# Substitutions in an antibody Fv against a transposase domain

The starting design is an antibody Fv set against a largely helical surface of a transposase DDE domain-containing protein from Hymenobacteraceae. All structures and binding outcomes here come from computation, not measurement.

Target sequence: MDYSRAILSGTRSLLNQHFGTTDFKASTLDGLHLQTAVAVCHLLRNNLSKLLQILYRIDVDEQKVKKVMTCQTTAEVAENMAHLIIKRELQKVQTRFMYNRQN

Starting Fv: VH: EVQLLESGGGLVQPGGSLRLTCATSGFTSSNYVLSWVRQAPGKGLEWVSSYDNAFGDTYYADSVKGRFTISRDNSKSTLSLHMNSLRAEDSALYFCAKGVKAGGVGYYFDSWGQGTLVTVSS VL: DIQMTQSPSTLSASVGDRVTITCRASQSVINLLAWYQQKPGKAPKLLIYTASKLQSGVPSRFSGSGSGTEFTLTISSLQPDDFATYYCQHYFNYPYTFGQGTKVEIK

A model of the two together, with the target as the first chain:
Amino acid sequence: MDYSRAILSGTRSLLNQHFGTTDFKASTLDGLHLQTAVAVCHLLRNNLSKLLQILYRIDVDEQKVKKVMTCQTTAEVAENMAHLIIKRELQKVQTRFMYNRQN
Amino acid sequence: EVQLLESGGGLVQPGGSLRLTCATSGFTSSNYVLSWVRQAPGKGLEWVSSYDNAFGDTYYADSVKGRFTISRDNSKSTLSLHMNSLRAEDSALYFCAKGVKAGGVGYYFDSWGQGTLVTVSS
Amino acid sequence: DIQMTQSPSTLSASVGDRVTITCRASQSVINLLAWYQQKPGKAPKLLIYTASKLQSGVPSRFSGSGSGTEFTLTISSLQPDDFATYYCQHYFNYPYTFGQGTKVEIK
């Protein structure tokens, strides 16, 4: 079965929920990744404490966060952090679909 | 100019062990994965294992989990696959491959070595 | 695990033909799909990534399309260099899996 639109919609919804916004509107994973990287880059520069709270709420692996923070540039940090965020949110959406299919 | 060169293949008996090595060079980004992909004679490609350099993660196909160990030595620019408890179905040409990230979730393989042959037979 | 099924398994064609190879995933991979070419005795070569993006150095006669569970690789005008085996591969989640391959042979 093809649930691509539902997977993307669910991922977008979780991003908006955890970042506390409605600004994630992209219809592709590449678009969501770009929007996430931009949001992370802004938070890295302006409100690191909020970013760390968001990462905790998303449940991103703390050891991976620490490794990503050792990247040489803010852009690299934001890009790799966005990968971690999208991967985790997508995993949650995929898990919900597998559970719902069994019920 | 990414270069990947595998070595360490050979003939081994079932239950035996073997260590494959891939010499790596020419990487321009730290955001990559290094993987082993194998191909049994006359068969298709099968992903075996990956090392994610950005996050330090390792991943294994179910068919090799618990028997194979992937590791990266950054000081020697090598990727290794330590294979234990080898079976006849592990006989294959083993490729080293470099993956690049796309879409925030996974890697496609943009560079490949020429492979090293592993034969498991009695 | 996501299973990838290619069709046809073997395809006979002449130089100049338009060739189409299909790849079906057992569940959605969105657009996280790559196509590889492999010639006998050689390593695979990346052709297409993200379902439709052409890798640098790959001739423009190659194109990819599709999303979700159904994907297509097209060679608009087959050349002698294109006789090879073609594989699709998803990279949506681990384990990454390949299709079984499609061999393109000269008639």

Numbering is sequential along each chain. Heavy Phe55 rests on target Lys64, Val68 and Leu84, while CDR-H3 reaches target Asp30, His83 and Leu90. Light Ile30 covers target Leu8 and Leu29, and light Phe92 meets target Leu90 and Gln94. Salt bridges join heavy Asp57 to target Lys64 and light Lys53 to target Asp30.

Each mutant is made from, and compared with, the running best.

## Light p.Ser28Asp

What does a negative charge do in CDR-L1?

The mutant is a poorer predicted binder. Serine hydrogen-bonds to target Ser4, whereas aspartate yields no reliable pose, perhaps because target Asp2 is nearby.

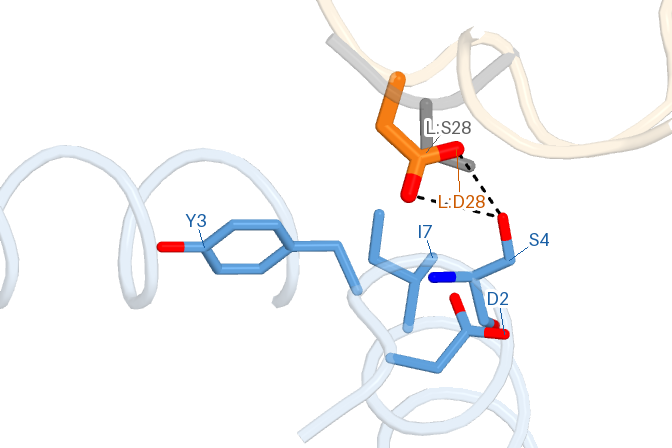
Light p.Ser28Asp near target Asp2 and Ser4, with the old side chain gray, the new one orange and target residues blue. The close-ups each come from a single predicted structure, whose polar contacts are dashed; some don't hold up in repeat predictions, and the text doesn't count them.

## Heavy p.Phe55Met

How does methionine compare with phenylalanine in CDR-H2?

It makes a far poorer predicted binder. The ring's packing on target Lys64, Val68 and Leu84 gives way to an uncertain pose, so hydrophobicity alone seems insufficient.

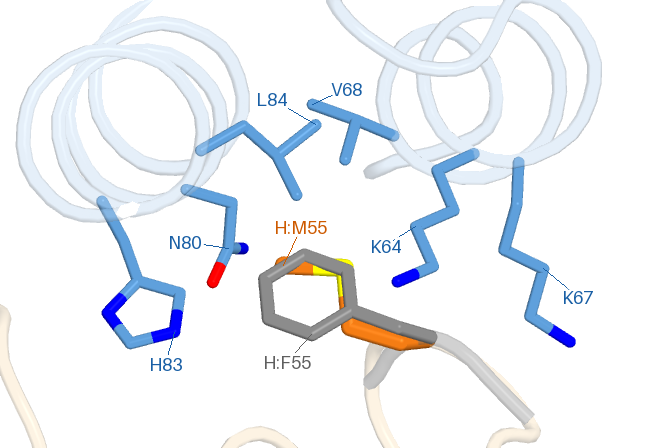
Heavy p.Phe55Met near target Lys64, Val68 and Leu84.

## Light p.Ile30Tyr

What follows from an aromatic ring in CDR-L1?

Predicted binding is about unchanged, and the starting design stays. Tyrosine adds target Ser4 to Leu8 and Leu29. The heavy chain gains hydrogen bonds to target Glu76, but bonds to target Asp30 and Ser4 disappear, suggesting an even trade.

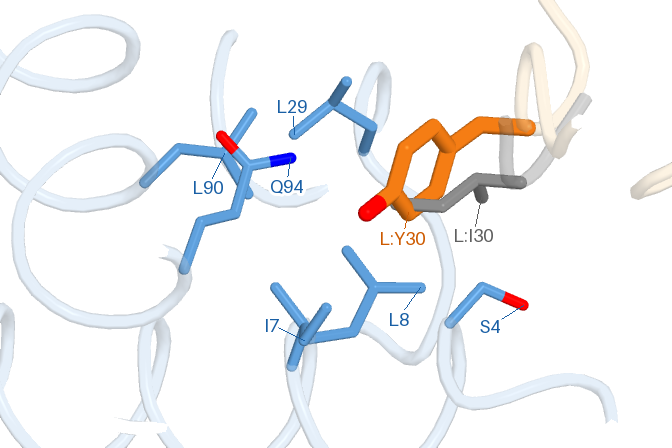
Light p.Ile30Tyr near target Ser4, Leu8 and Leu29.

## Heavy p.Lys101Leu + light p.Ile30Leu

How do leucines fare in CDR-H3 and CDR-L1?

This better predicted binder becomes the running best. Heavy Leu101 packs against target His83 as lysine does, without the charge. Light Leu30 extends isoleucine's coverage to target Ser4 and Ile7. Either substitution could be responsible.

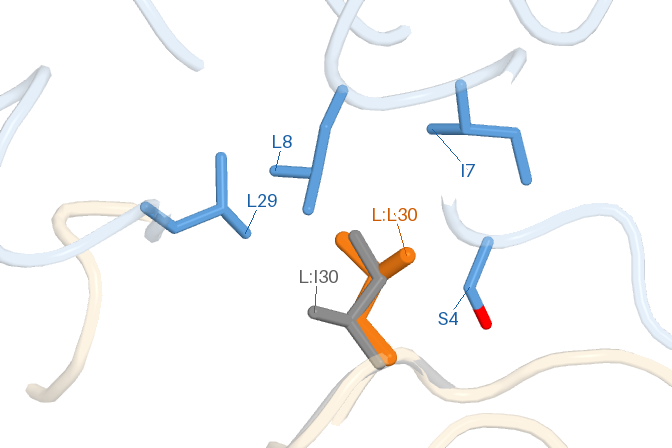
Light p.Ile30Leu near target Ser4, Ile7, Leu8 and Leu29.

## Heavy p.Phe55Ile + light p.Leu30Ser

What happens when both side chains shrink?

The result is a far poorer predicted binder with no dependable pose. Removing the heavy ring from target Val68 and Leu84 and the light leucine from target Ile7, Leu8 and Leu29 plausibly weakens two nonpolar contacts at once.

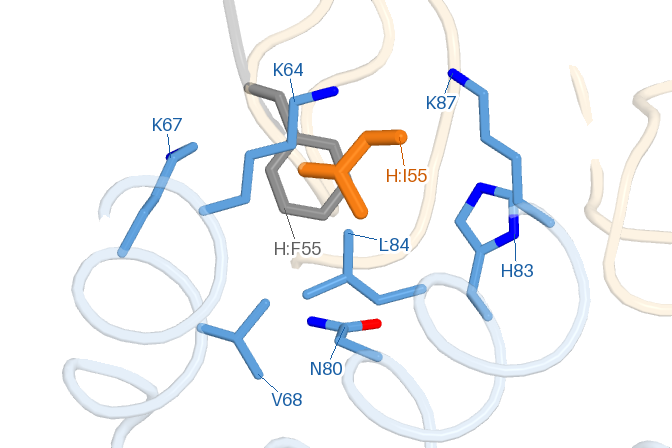
Heavy p.Phe55Ile near target Lys64, Val68 and Leu84.

## Light p.Ser28Thr

Does one added methyl group matter?

Yes: the mutant is a better predicted binder and is carried forward. Threonine keeps the hydrogen bond to target Ser4. Its branching may steady the loop, though the contacts show no cause.

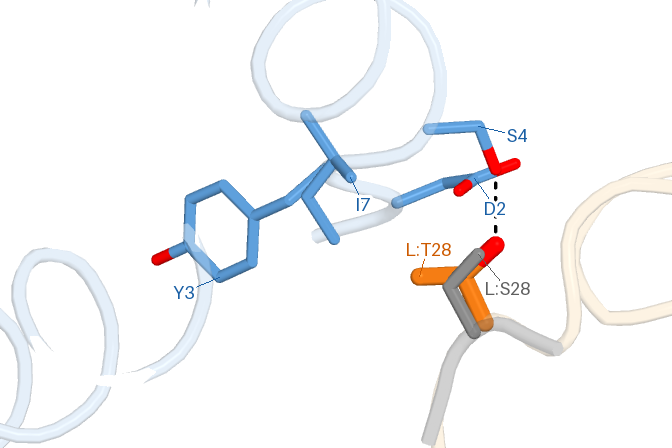
Light p.Ser28Thr near target Ser4 and Ile7.

## Heavy p.Phe55Tyr + light p.Phe92Trp

What do larger aromatics do in CDR-H2 and CDR-L3?

Together they give a poorer predicted binder. Heavy Tyr55 trades target Lys64 for His83 and a hydrogen bond to the Asn80 backbone; light Trp92 keeps target Leu90 and Gln94. Heavy Tyr107 loses its bond to target His83, possibly reflecting a shifted fit.

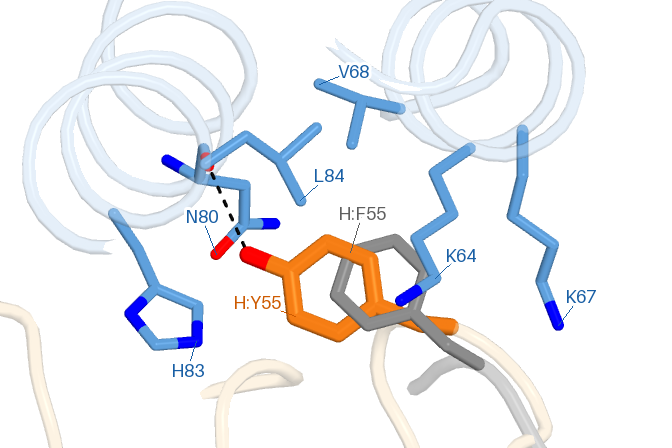
Heavy p.Phe55Tyr near target Val68, Asn80, His83 and Leu84.

## Heavy p.Val105Pro + light p.Leu30Lys

How do a CDR-H3 proline and a CDR-L1 lysine fare?

The pair is a far poorer predicted binder, and its placement is uncertain. Proline may distort the loop where valine touches target Ile86, Lys87 and Leu90, while lysine brings charge to the nonpolar patch around target Leu29. Their effects cannot be separated.

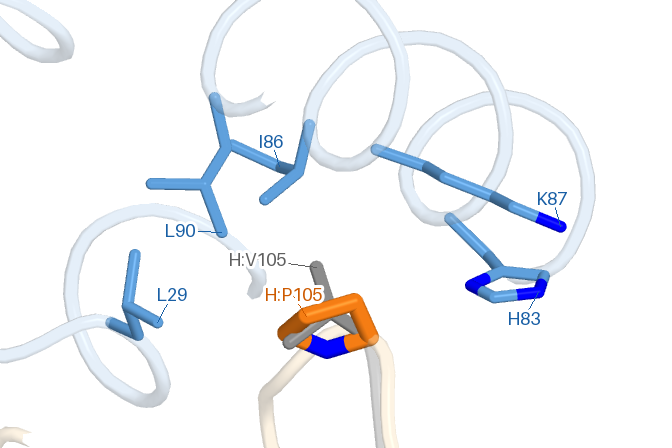
Heavy p.Val105Pro, overlaid on the earlier design's pose, near target Ile86, Lys87 and Leu90.

## Heavy p.Phe55Asp

What if an acid replaces the CDR-H2 ring?

The mutant is a comparable predicted binder and is not kept. Aspartate loses target Val68, retains Lys64 and Leu84, and forms a salt bridge with Lys87. That bridge, unavailable to methionine, and new hydrogen bonds nearby may offset losing the ring and the light Lys53 salt bridge.

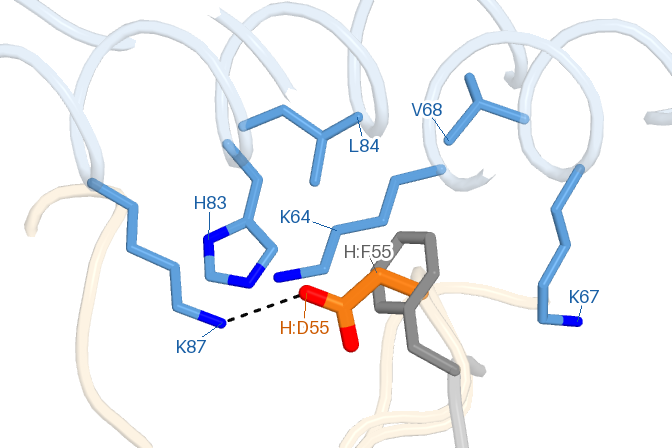
Heavy p.Phe55Asp near target Lys64, Leu84 and Lys87.

## Light p.Leu30Tyr

How does tyrosine fare in this background?

It gives a far poorer predicted binder. Leucine's fit against target Ser4, Ile7, Leu8 and Leu29 is replaced by an unreliable pose. The starting design tolerates this ring, so its effect apparently depends on the other substitutions.

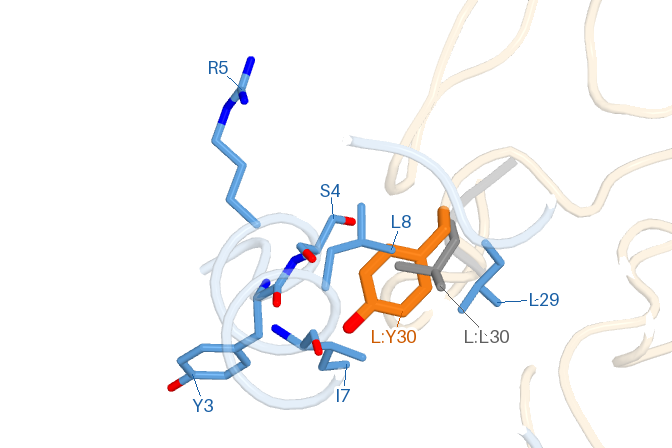
Light p.Leu30Tyr, overlaid on the earlier design's pose, near target Ile7, Leu8 and Leu29.

## Heavy p.Ala54Leu

What does a longer side chain do at this CDR-H2 position?

A better predicted binder results and becomes the running best. Alanine only grazes target Lys67; leucine packs against Lys67 and Asn80, and heavy Phe55 now reaches Lys67 too. Leucine probably fills spare room beside the lysine's hydrocarbon stem.

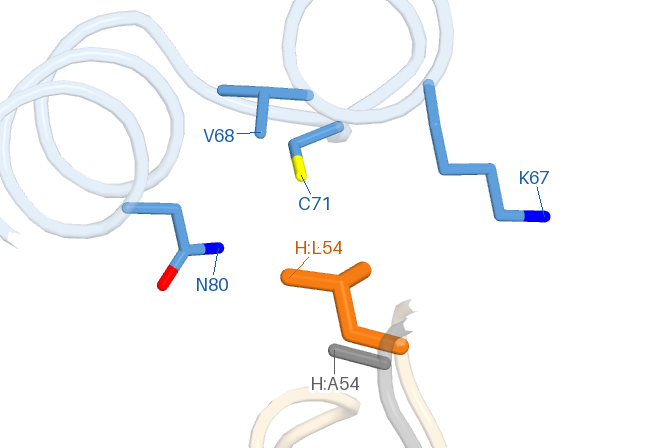
Heavy p.Ala54Leu near target Lys67 and Asn80.

## Heavy p.Tyr59Trp

Does a bigger ring matter further along CDR-H2?

Hardly: this is a similar predicted binder, and the running best stands. Tyrosine just brushes target Lys87 and tryptophan makes no lasting contact, suggesting a peripheral position.

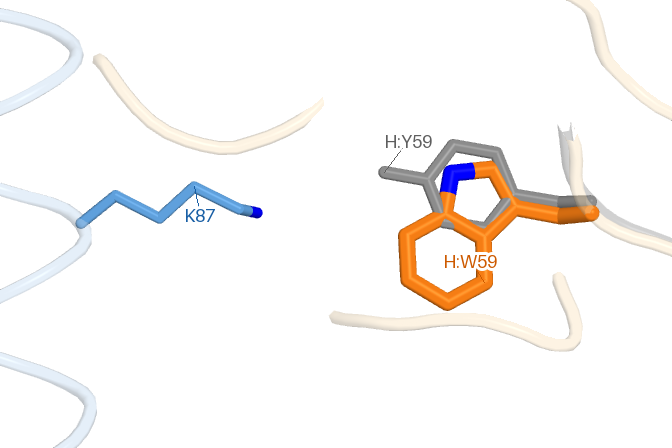
Heavy p.Tyr59Trp near target Lys87.

## Heavy p.Ala102Pro

How does CDR-H3 respond to proline here?

The mutant is a far poorer predicted binder. Alanine's marginal contact with target Asp30 goes, as do heavy Gly103's backbone bond to Asp30 and heavy Leu54's packing on target Lys67. Proline's constrained backbone probably reshapes the loop.

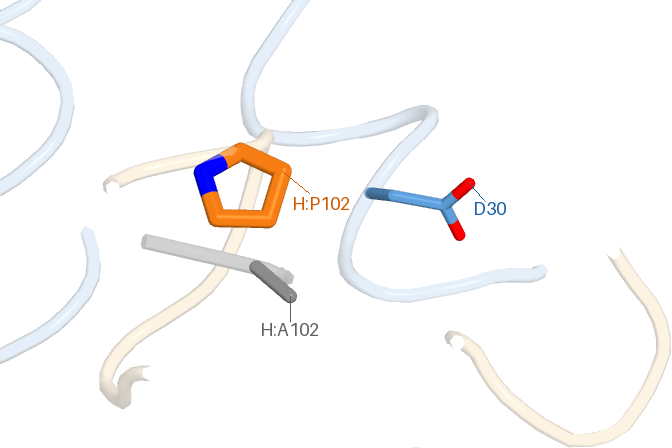
Heavy p.Ala102Pro near target Asp30.

## Heavy p.Val105Tyr + light p.Tyr91Phe

What comes of adding a ring to CDR-H3 and removing a CDR-L3 hydroxyl?

The combination is a better predicted binder and takes over as the running best. Heavy Tyr105 gives up target Ile86, keeps Lys87 and Leu90, and hydrogen-bonds to Gln94, as light Asn93 now does. Light residue 91 has no stable target contact either way, but could contribute indirectly.

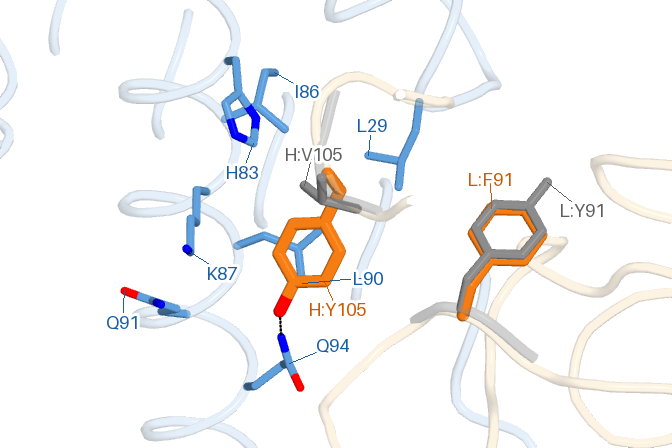
Heavy p.Val105Tyr + light p.Tyr91Phe near target Lys87, Leu90 and Gln94.

## Heavy p.Tyr59Thr + p.Gly103Lys

What about a smaller CDR-H2 residue with a CDR-H3 lysine?

They make a poorer predicted binder. Heavy Thr59 loses tyrosine's faint contact with target Lys87. Despite its opposite charge, heavy Lys103 only skims target Asp30, replacing glycine's backbone bond. CDR-H3 hydrogen bonds to target His83 and Gln94 also vanish.

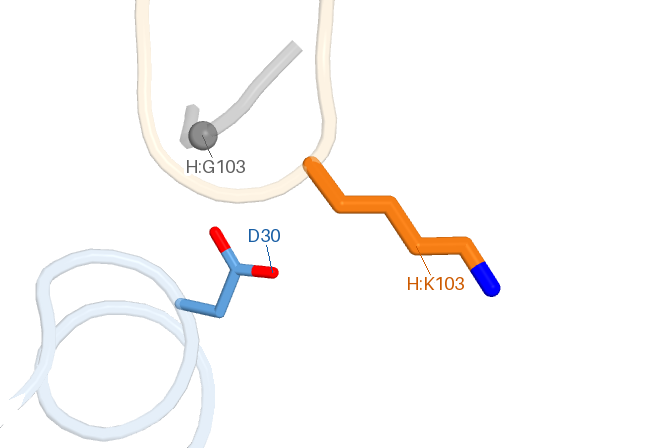
Heavy p.Gly103Lys near target Asp30, with the old binder overlaid on the new pose.

## Heavy p.Gly103Ile

How does isoleucine compare with this glycine?

It too gives a poorer predicted binder. Isoleucine packs against target Asp30 and Leu34, but the same hydrogen bonds disappear as with lysine. The loop probably relies on glycine's small size or flexibility.

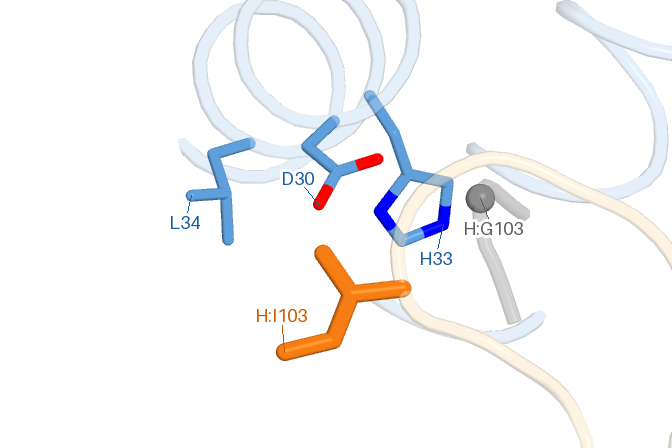
Heavy p.Gly103Ile near target Asp30 and Leu34, with the old binder overlaid on the new pose.

## Light p.Leu32Tyr + p.Asn93Thr

What do a CDR-L1 tyrosine and a CDR-L3 threonine change?

The mutant is a poorer predicted binder. Light Tyr32 makes fuller contact with target Leu29, but light Thr93 lacks asparagine's hydrogen bond to target Gln94. CDR-H3 also loses bonds to target Asp30 and Gln94, which may outweigh the added packing.

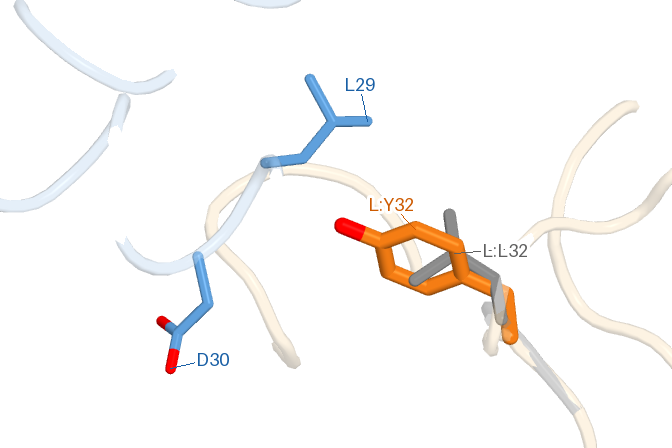
Light p.Leu32Tyr near target Leu29 and Asp30.

## Light p.Leu32Ile + p.Phe92Ala

How does a CDR-L1 isoleucine fare with a CDR-L3 alanine?

This is a far poorer predicted binder. Light Ile32 sits more fully against target Leu29, but light Ala92 abandons target Leu90 and Gln94, and three CDR-H3 hydrogen bonds go. The missing ring is a likely cause, though it is not tested alone.

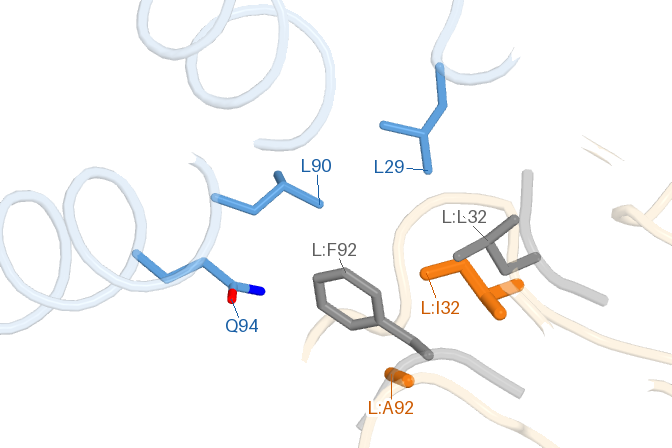
Light p.Leu32Ile + p.Phe92Ala near target Leu29, Leu90 and Gln94.

## The overall best design

The overall best carries heavy p.Ala54Leu + p.Lys101Leu + p.Val105Tyr and light p.Ser28Thr + p.Ile30Leu + p.Tyr91Phe. It is a far better predicted binder than the start, with a confidently modelled interface.

Final Fv: VH: EVQLLESGGGLVQPGGSLRLTCATSGFTSSNYVLSWVRQAPGKGLEWVSSYDNLFGDTYYADSVKGRFTISRDNSKSTLSLHMNSLRAEDSALYFCAKGVLAGGYGYYFDSWGQGTLVTVSS VL: DIQMTQSPSTLSASVGDRVTITCRASQTVLNLLAWYQQKPGKAPKLLIYTASKLQSGVPSRFSGSGSGTEFTLTISSLQPDDFATYYCQHFFNYPYTFGQGTKVEIK

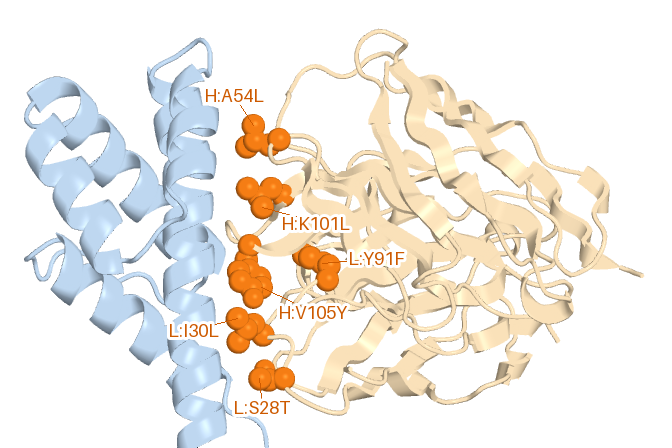
The final complex, with the target pale blue, the binder pale orange and side chains that differ from the start as orange spheres.

## What this target wants

The predictions favor leucine at light 30 over target Ile7 and Leu29, beside threonine at light 28 bonding to target Ser4. They favor heavy Leu54 and Phe55 against target Lys67, Val68 and Leu84, with aspartate a comparable option at 55. Around target Leu90 and Gln94, the preferred set is heavy Tyr105 with light Phe92 and Asn93, although none is varied alone. Heavy Leu101 covers target His83, and glycine at heavy 103 preserves the loop's hydrogen bonds.

The predictions disfavor aspartate at light 28, methionine at heavy 55, proline at heavy 102 and bulk at heavy 103. Tyrosine at light 30 is risky, and mutants with serine or lysine there, or alanine at light 92, fare badly in the pairs tried.